A minibinder against sulfite reductase

The target was a sulfite reductase sequence, possibly a single domain of the protein. Its binding site combined a partly charged helical surface with neighboring strands and a loop rich in aromatic residues.

The target sequence was: MDKEELKKAIYQLIEQSAGKKKYKQADVIKHFRQQGIPDAETKAAIRELIDAGDLIYTYFGGSYIELGEKRKGA

The starting binder, a helical miniprotein of 91 residues, was: SQSVAELISDMRAILAELRASGLVDKLKAIGELELAAKVSGFMSRLKDYRDELAALEDDEGPEQEKLFTDILFELDDFAALVEDAAKKLNQ

The predicted pose of the binder on its target:
């Protein structure tokens, strides 16, 4: 799976779970490990999504990944 | 923000707990010198992160956001390292 496909899959996982389940970074890594994706690749893809503003870390009794607020040119 | 304040507080508590446990000295005592050095290095980095984030606690903006992200990106790696250290001490 290339990096862009992985990023899209990660984003979709978080998007689909919004309002239902909060994901820790470790939970996301485990999800893709079970699909044969090395942990380091998943972690790097998460960081790229966060740096781009697609996702954010939040900290409330632990570290979680949530949908980011992107400002889009209209 | 409350998220940043909570992280600062938790980093302080983590460092105090690790110092009180004597983890680094215990690892050295069983001959795990490389692991002891890694734990000590992460503790030093976490202290620097704590101080840097505390200095920006009320300064919302790109610098605070990047620092917050950098800390949380590494925090799971640190937790895993501490867990590995605890396992070595229990063998």
């Amino acid at each position: 799976m290339d990096k862009e496909e992985l990023k899209k899959a990660i984003y979709q996982l978080i998007e689909q779970s919004a309002g239902k389940k909060k994901y820790k970074q470790a939970d996301v890594i485990k999800h893709f490990r079970q699909q044969g994706i090395p942990d380091a690749e998943t972690k790097a893809a998460i960081r790229e999504l966060i740096d781009a503003g697609d996702l954010i870390y939040t900290y409330f009794g632990g570290s979680y990944i949530e949908l980011g607020e992107k400002r889009k040119g209209a | 923000s409350q998220s940043v304040a909570e992280l600062i507080s938790d980093m302080r508590a983590i460092l105090a707990e690790l110092r009180a446990s004597g983890l680094v000295d215990k690892l050295k005592a069983i001959g795990e010198l490389e692991l002891a050095a890694k734990v000590s290095g992460f503790m030093s980095r976490l202290k620097d992160y704590r101080d840097e984030l505390a200095a920006l606690e009320d300064d919302e903006g790109p610098e605070q956001e990047k620092l917050f992200t950098d800390i949380l990106f590494e925090l799971d790696d640190f937790a895993a390292l501490v867990e590995d250290a605890a396992k070595k001490l229990n063998q």

Every structure and binding effect described here was computed, and none was measured.

In the starting model, binder helix 1 lay against the target's Tyr59, Phe60 and Gly61. Helix 4 reached from the target's strand residues Tyr57 to Tyr59 across to its helical residues Gln25, Lys43 and Arg47. Each variant was made from, and compared with, the best design so far, which I will call the reference.

We begin with L7W/F73E/L75Y. Binder Leu7 rested on target Tyr59, which Leu75 only grazed, while Phe73 lay against target Lys43 and Arg47, its backbone hydrogen-bonded to Lys43. The mutations left the binder's predicted hold on the target far looser. No reliable pose emerged, so I cannot separate possible crowding near Tyr59 from the loss of the Phe73 ring.

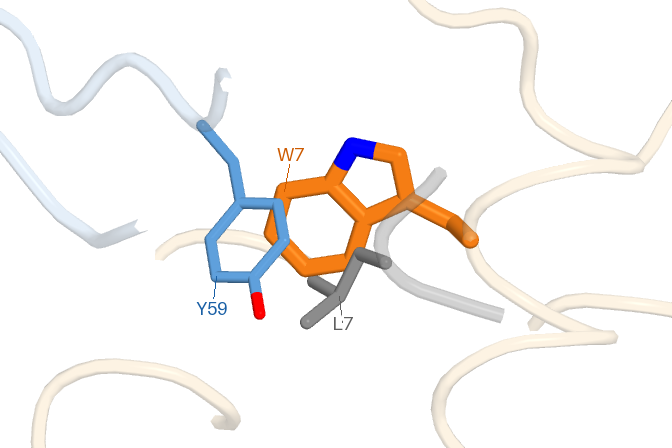
L7W is superposed on the reference pose beside target Tyr59, with the old side chain gray, the new one orange and target residues blue. Here and below, any dashes link polar atoms that lie close in one sampled model; the discussion ignores those that don't recur across predictions.

S9A altered a helix 1 serine that had no lasting contact with the target. The change was about neutral for predicted binding and was not kept. Alanine made no lasting contact either, which probably explained the indifference.

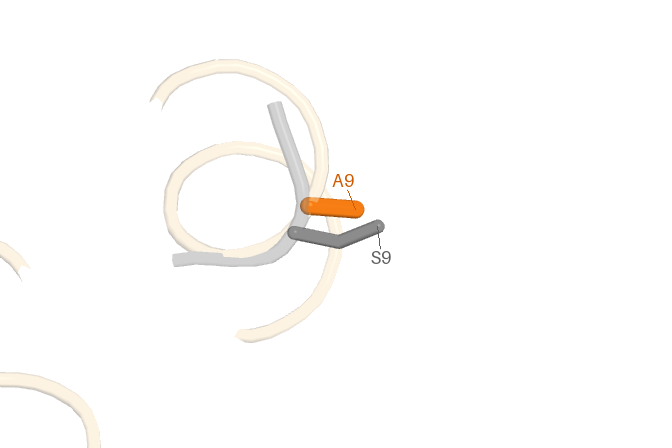
S9A is shown, with no target residue near enough to draw.

F73L put a branched aliphatic side chain in place of the ring lying on target Lys43 and Arg47. Assessed against the target, it showed a large loss in computed affinity. The binder could not be placed with confidence. A flat ring can cover the long hydrocarbon stems of lysine and arginine, and hydrophobicity alone was apparently no substitute.

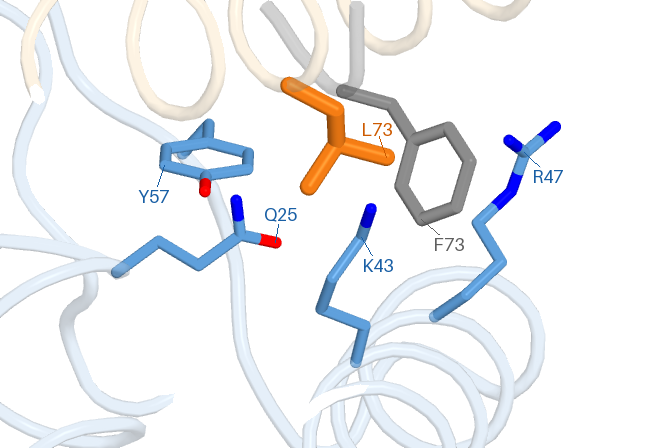
F73L is shown with target Gln25, Lys43, Arg47 and Tyr57.

T69Y/D76Y/D77F made three helix 4 positions aromatic. Thr69 had touched target Arg47 and Tyr57, Asp76 had hydrogen-bonded to target Gln25, and Asp77 had formed a salt bridge with target Lys43. The modeled effect on binding was severely detrimental. There was no dependable pose; added bulk and lost polar pairings were both plausible causes.

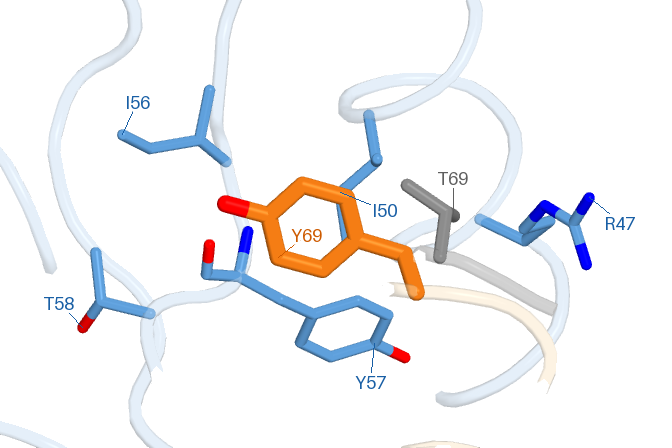
T69Y is superposed on the reference pose near target Arg47, Ile50 and Tyr57.

S3Q lengthened a helix 1 residue that touched target Phe60 and hydrogen-bonded to the backbone of Tyr59. One would expect this variant, from the calculation, to bind more tightly than the reference. Gln3 kept both interactions and also leaned on Tyr59, so its longer reach probably added packing without sacrificing the bond. This became the reference.

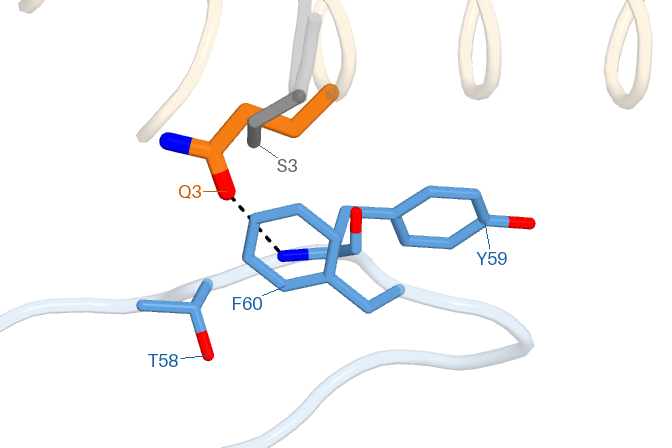
S3Q is shown with target Thr58, Tyr59 and Phe60.

Next came Q2L/L7F/F68L. Binder Gln2 had no persistent partner, Leu7 touched target Tyr59, and Phe68 on helix 4 spanned target Tyr57 and Tyr59. As modeled, the combination appeared to impair binding greatly. No trustworthy pose remained. Reshaping two neighbors of Tyr59 may have spoiled the fit, though no single mutation could be blamed.

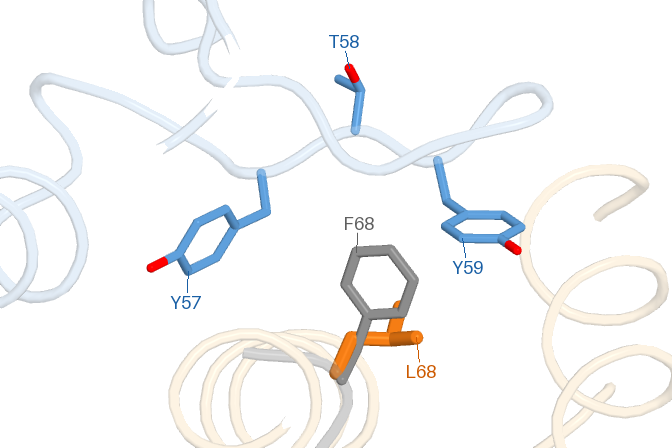
F68L is shown with target Tyr57, Thr58 and Tyr59.

Q3K placed a positive charge where the binder's glutamine touched target Tyr59 and Phe60 and bonded to the Tyr59 backbone. It left the predicted hold looser. Lys3 merely brushed Tyr59, and although helix 4 gained hydrogen bonds to target Gln25, Phe68 lost target Tyr57 and Phe73 lost its bond to target Lys43. Length seemed useful only with a suitable hydrogen-bonding tip.

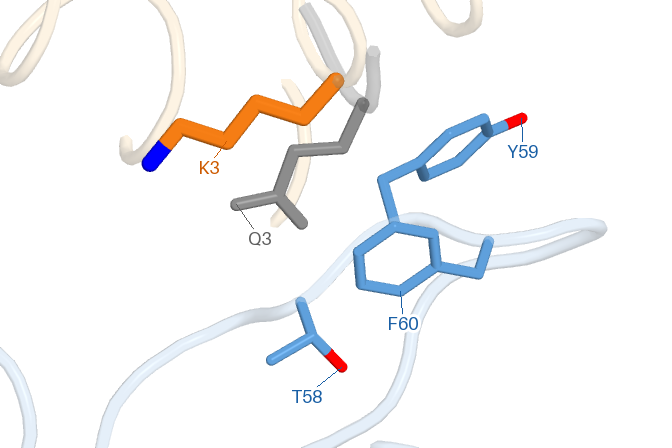
Q3K is shown with target Thr58, Tyr59 and Phe60.

F73M exchanged the binder's ring, which in this reference touched target Tyr57 as well as Lys43 and Arg47, for a flexible chain. The change badly hurt predicted binding. No convincing pose was found; like leucine, methionine presumably lacked the broad face this surface favored.

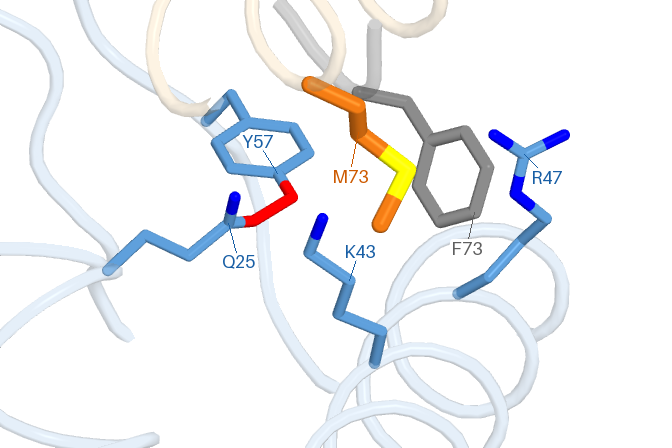
F73M is shown with target Gln25, Lys43, Arg47 and Tyr57.

F73D put a negative charge at the same position, beside the target's positive Lys43 and Arg47. The computed result was a large loss in affinity. Again the pose was uncertain, but any charge attraction apparently failed to replace the ring's packing.

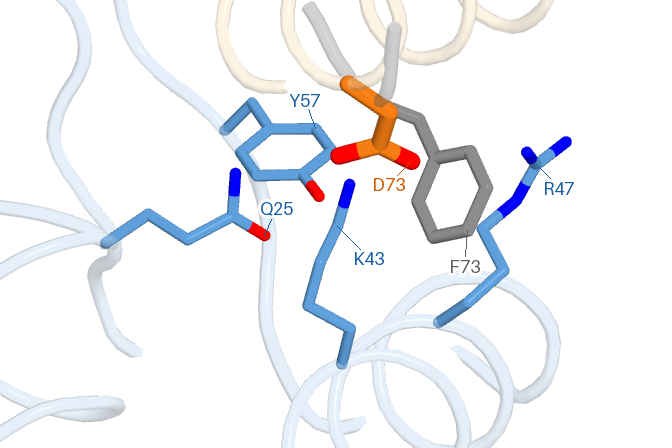
F73D is superposed on the reference pose near target Gln25, Lys43, Arg47 and Tyr57.

Q3A/L72Y/D77I involved both contacting helices. Binder Gln3 engaged target Tyr59 and Phe60, Leu72 lay against target Tyr57 and Tyr59, and Asp77 paired with target Lys43. The effect on predicted binding was strongly detrimental. With no reliable pose, I can only suggest some mix of a lost hydrogen bond, a lost salt bridge and crowding at position 72.

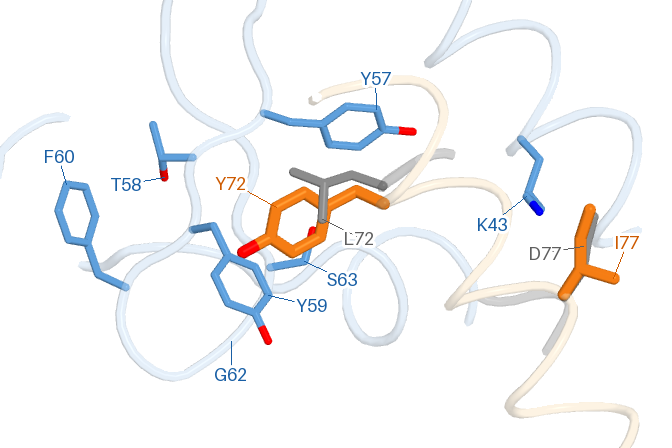
L72Y and D77I are superposed on the reference pose near target Lys43, Tyr57, Tyr59 and Ser63.

L72N replaced that same leucine, against the target's two tyrosines, with a polar residue of similar size. One would expect this variant to bind far more tightly than the reference. Asn72 gave up Tyr59, stayed on Tyr57 and hydrogen-bonded to target Ser63. Binder Leu75 also settled onto Tyr59, and the Phe73 backbone gained a bond to target Gln25. The amide probably satisfied a hydroxyl that leucine could not, while letting helix 4 seat better. This became the reference, with S3Q retained.

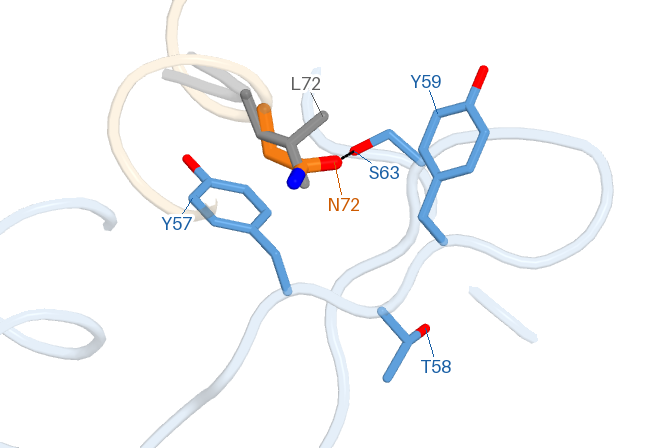
L72N is shown with target Tyr57, Thr58, Tyr59 and Ser63.

T69Q extended the helix 4 threonine that sat against target Arg47 and Tyr57. In the model, it appeared to impair binding. Gln69 touched target Ile56 and Tyr57 and bonded to the Tyr57 backbone, but it left Arg47, and binder Phe68 came off Tyr57. The new hydrogen bond seemingly did not repay the lost packing.

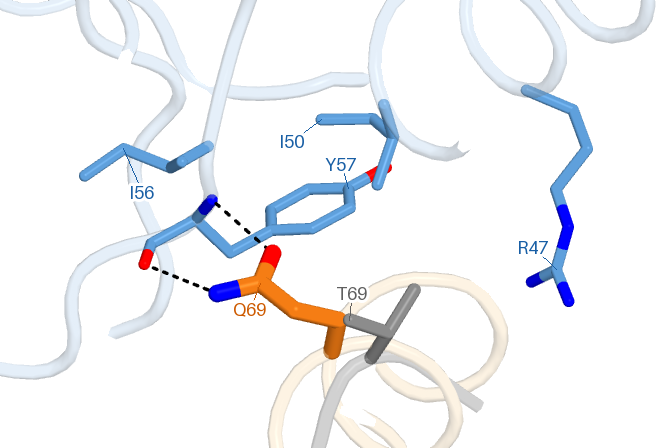
T69Q is shown with target Arg47, Ile50, Ile56 and Tyr57.

E6Q/R50L/E52Q removed three charges. Binder Glu6 touched target Tyr59 and Phe60 and bonded to the Gly61 backbone, whereas Arg50 and Glu52, on helix 3, had no regular target contact. The mutations left the predicted hold tighter. Gln6 kept only Tyr59, and the helix 3 positions stayed out of the interface. Binder Asp76 traded a bond to the backbone of target Ala26 for one to Gln25 and a salt bridge with Lys43, while Leu75 slipped off Tyr59. That rearrangement may have helped, but the contacts did not clearly explain the gain, and no mutation was tested alone. All three entered the reference.

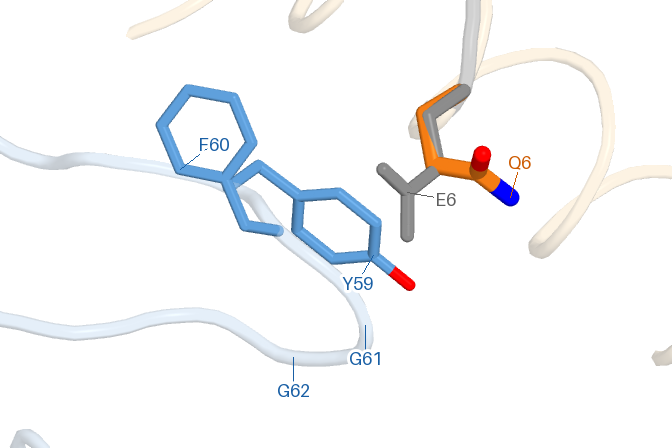
E6Q is shown with target Tyr59, Phe60, Gly61 and Gly62.

T69Q was then tried on this new reference, where Thr69 still touched target Arg47 and Tyr57. The change hurt modeled binding. Gln69 now reached target Ile50 and again bonded to the Tyr57 backbone, but once more it left Arg47, and Phe68 lost Tyr57. Binder Phe73 and Asp76 also lost their polar links to target Lys43, although Asp76 regained Ala26. The compact threonine probably suited its neighbors better.

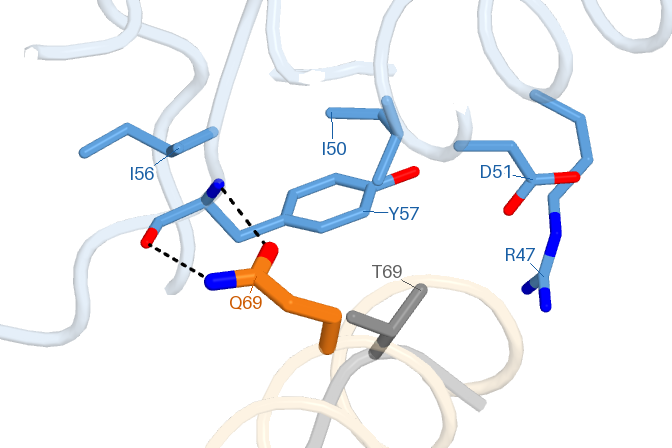
T69Q is shown with target Arg47, Ile50, Asp51, Ile56 and Tyr57.

L23V shortened a helix 2 leucine with no sustained target contact. The variant showed essentially no change in computed affinity and was not kept. Valine also stayed clear of the target, and the fold presumably tolerated it.

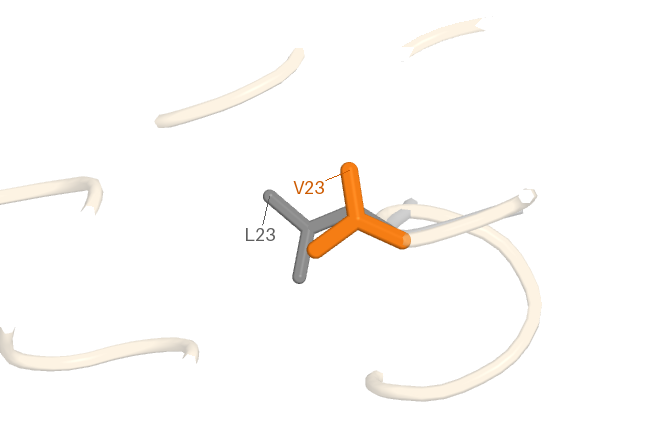
L23V is shown, with no target residue near enough to draw.

F73L was also revisited. Binder Phe73 now lay on target Lys43, Arg47 and Tyr57, with backbone hydrogen bonds to Gln25 and Lys43. The predicted effect on binding was severely detrimental. This time there was a pose to inspect: Leu73 retained Arg47 and Tyr57 but lost the Lys43 packing and both bonds, and Asp76 lost its salt bridge. Since leucine has the same backbone groups, the ring probably helped position this stretch of helix.

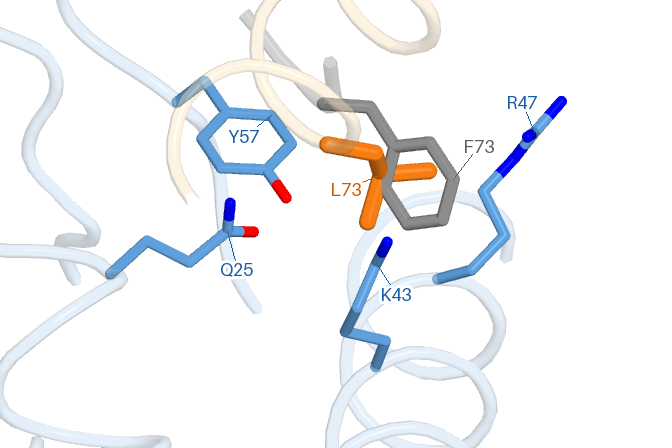
F73L is shown with target Gln25, Lys43, Arg47 and Tyr57.

D76S replaced the helix 4 aspartate that touched and hydrogen-bonded to target Gln25 and paired with Lys43. One would expect this variant to bind about as tightly as the reference. Ser76 kept both Gln25 interactions and touched target Ala26, while the salt bridge and the Phe73 bond to Lys43 disappeared. The charge therefore seemed dispensable, perhaps because binder Asp77 still paired with Lys43. The mutation was not kept.

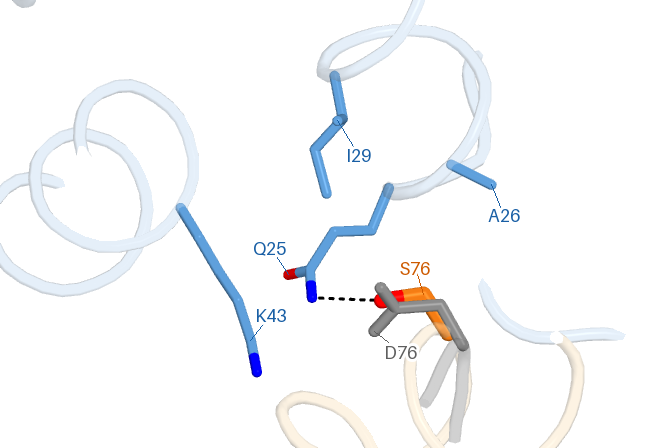
D76S is shown with target Gln25, Ala26, Ile29 and Lys43.

The best design overall carried S3Q/E6Q/R50L/E52Q/L72N. It was predicted to bind far better than the start, with a confidently modeled interface.

Its sequence was: SQQVAQLISDMRAILAELRASGLVDKLKAIGELELAAKVSGFMSRLKDYLDQLAALEDDEGPEQEKLFTDINFELDDFAALVEDAAKKLNQ

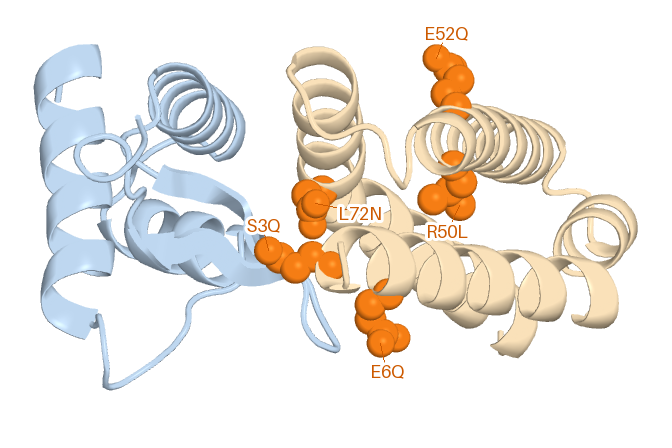
The final complex is shown with the target pale blue, the binder pale orange and side chains that differ from the start as orange spheres.

So what did this target want? On binder helix 1, the predictions favored glutamine at position 3, over serine or lysine, to combine packing with a bond to the backbone of target Tyr59. Binder Gln6, Leu7, Asp10, Met11 and Phe68 surrounded that tyrosine, although their separate contributions were not isolated. On helix 4, they favored asparagine at 72 to meet target Ser63, a compact threonine at 69 against target Arg47 and Tyr57, and phenylalanine at 73 across target Lys43, Arg47 and Tyr57. Binder Asp70 and Asp77 complemented those two positive charges, while either aspartate or serine at 76 served target Gln25.

The predictions argued against aliphatic or acidic replacements for Phe73, against glutamine at 69, and against combinations that put several new bulky or hydrophobic side chains into the interface. New hydrogen bonds seemed to pay when the surrounding packing largely survived.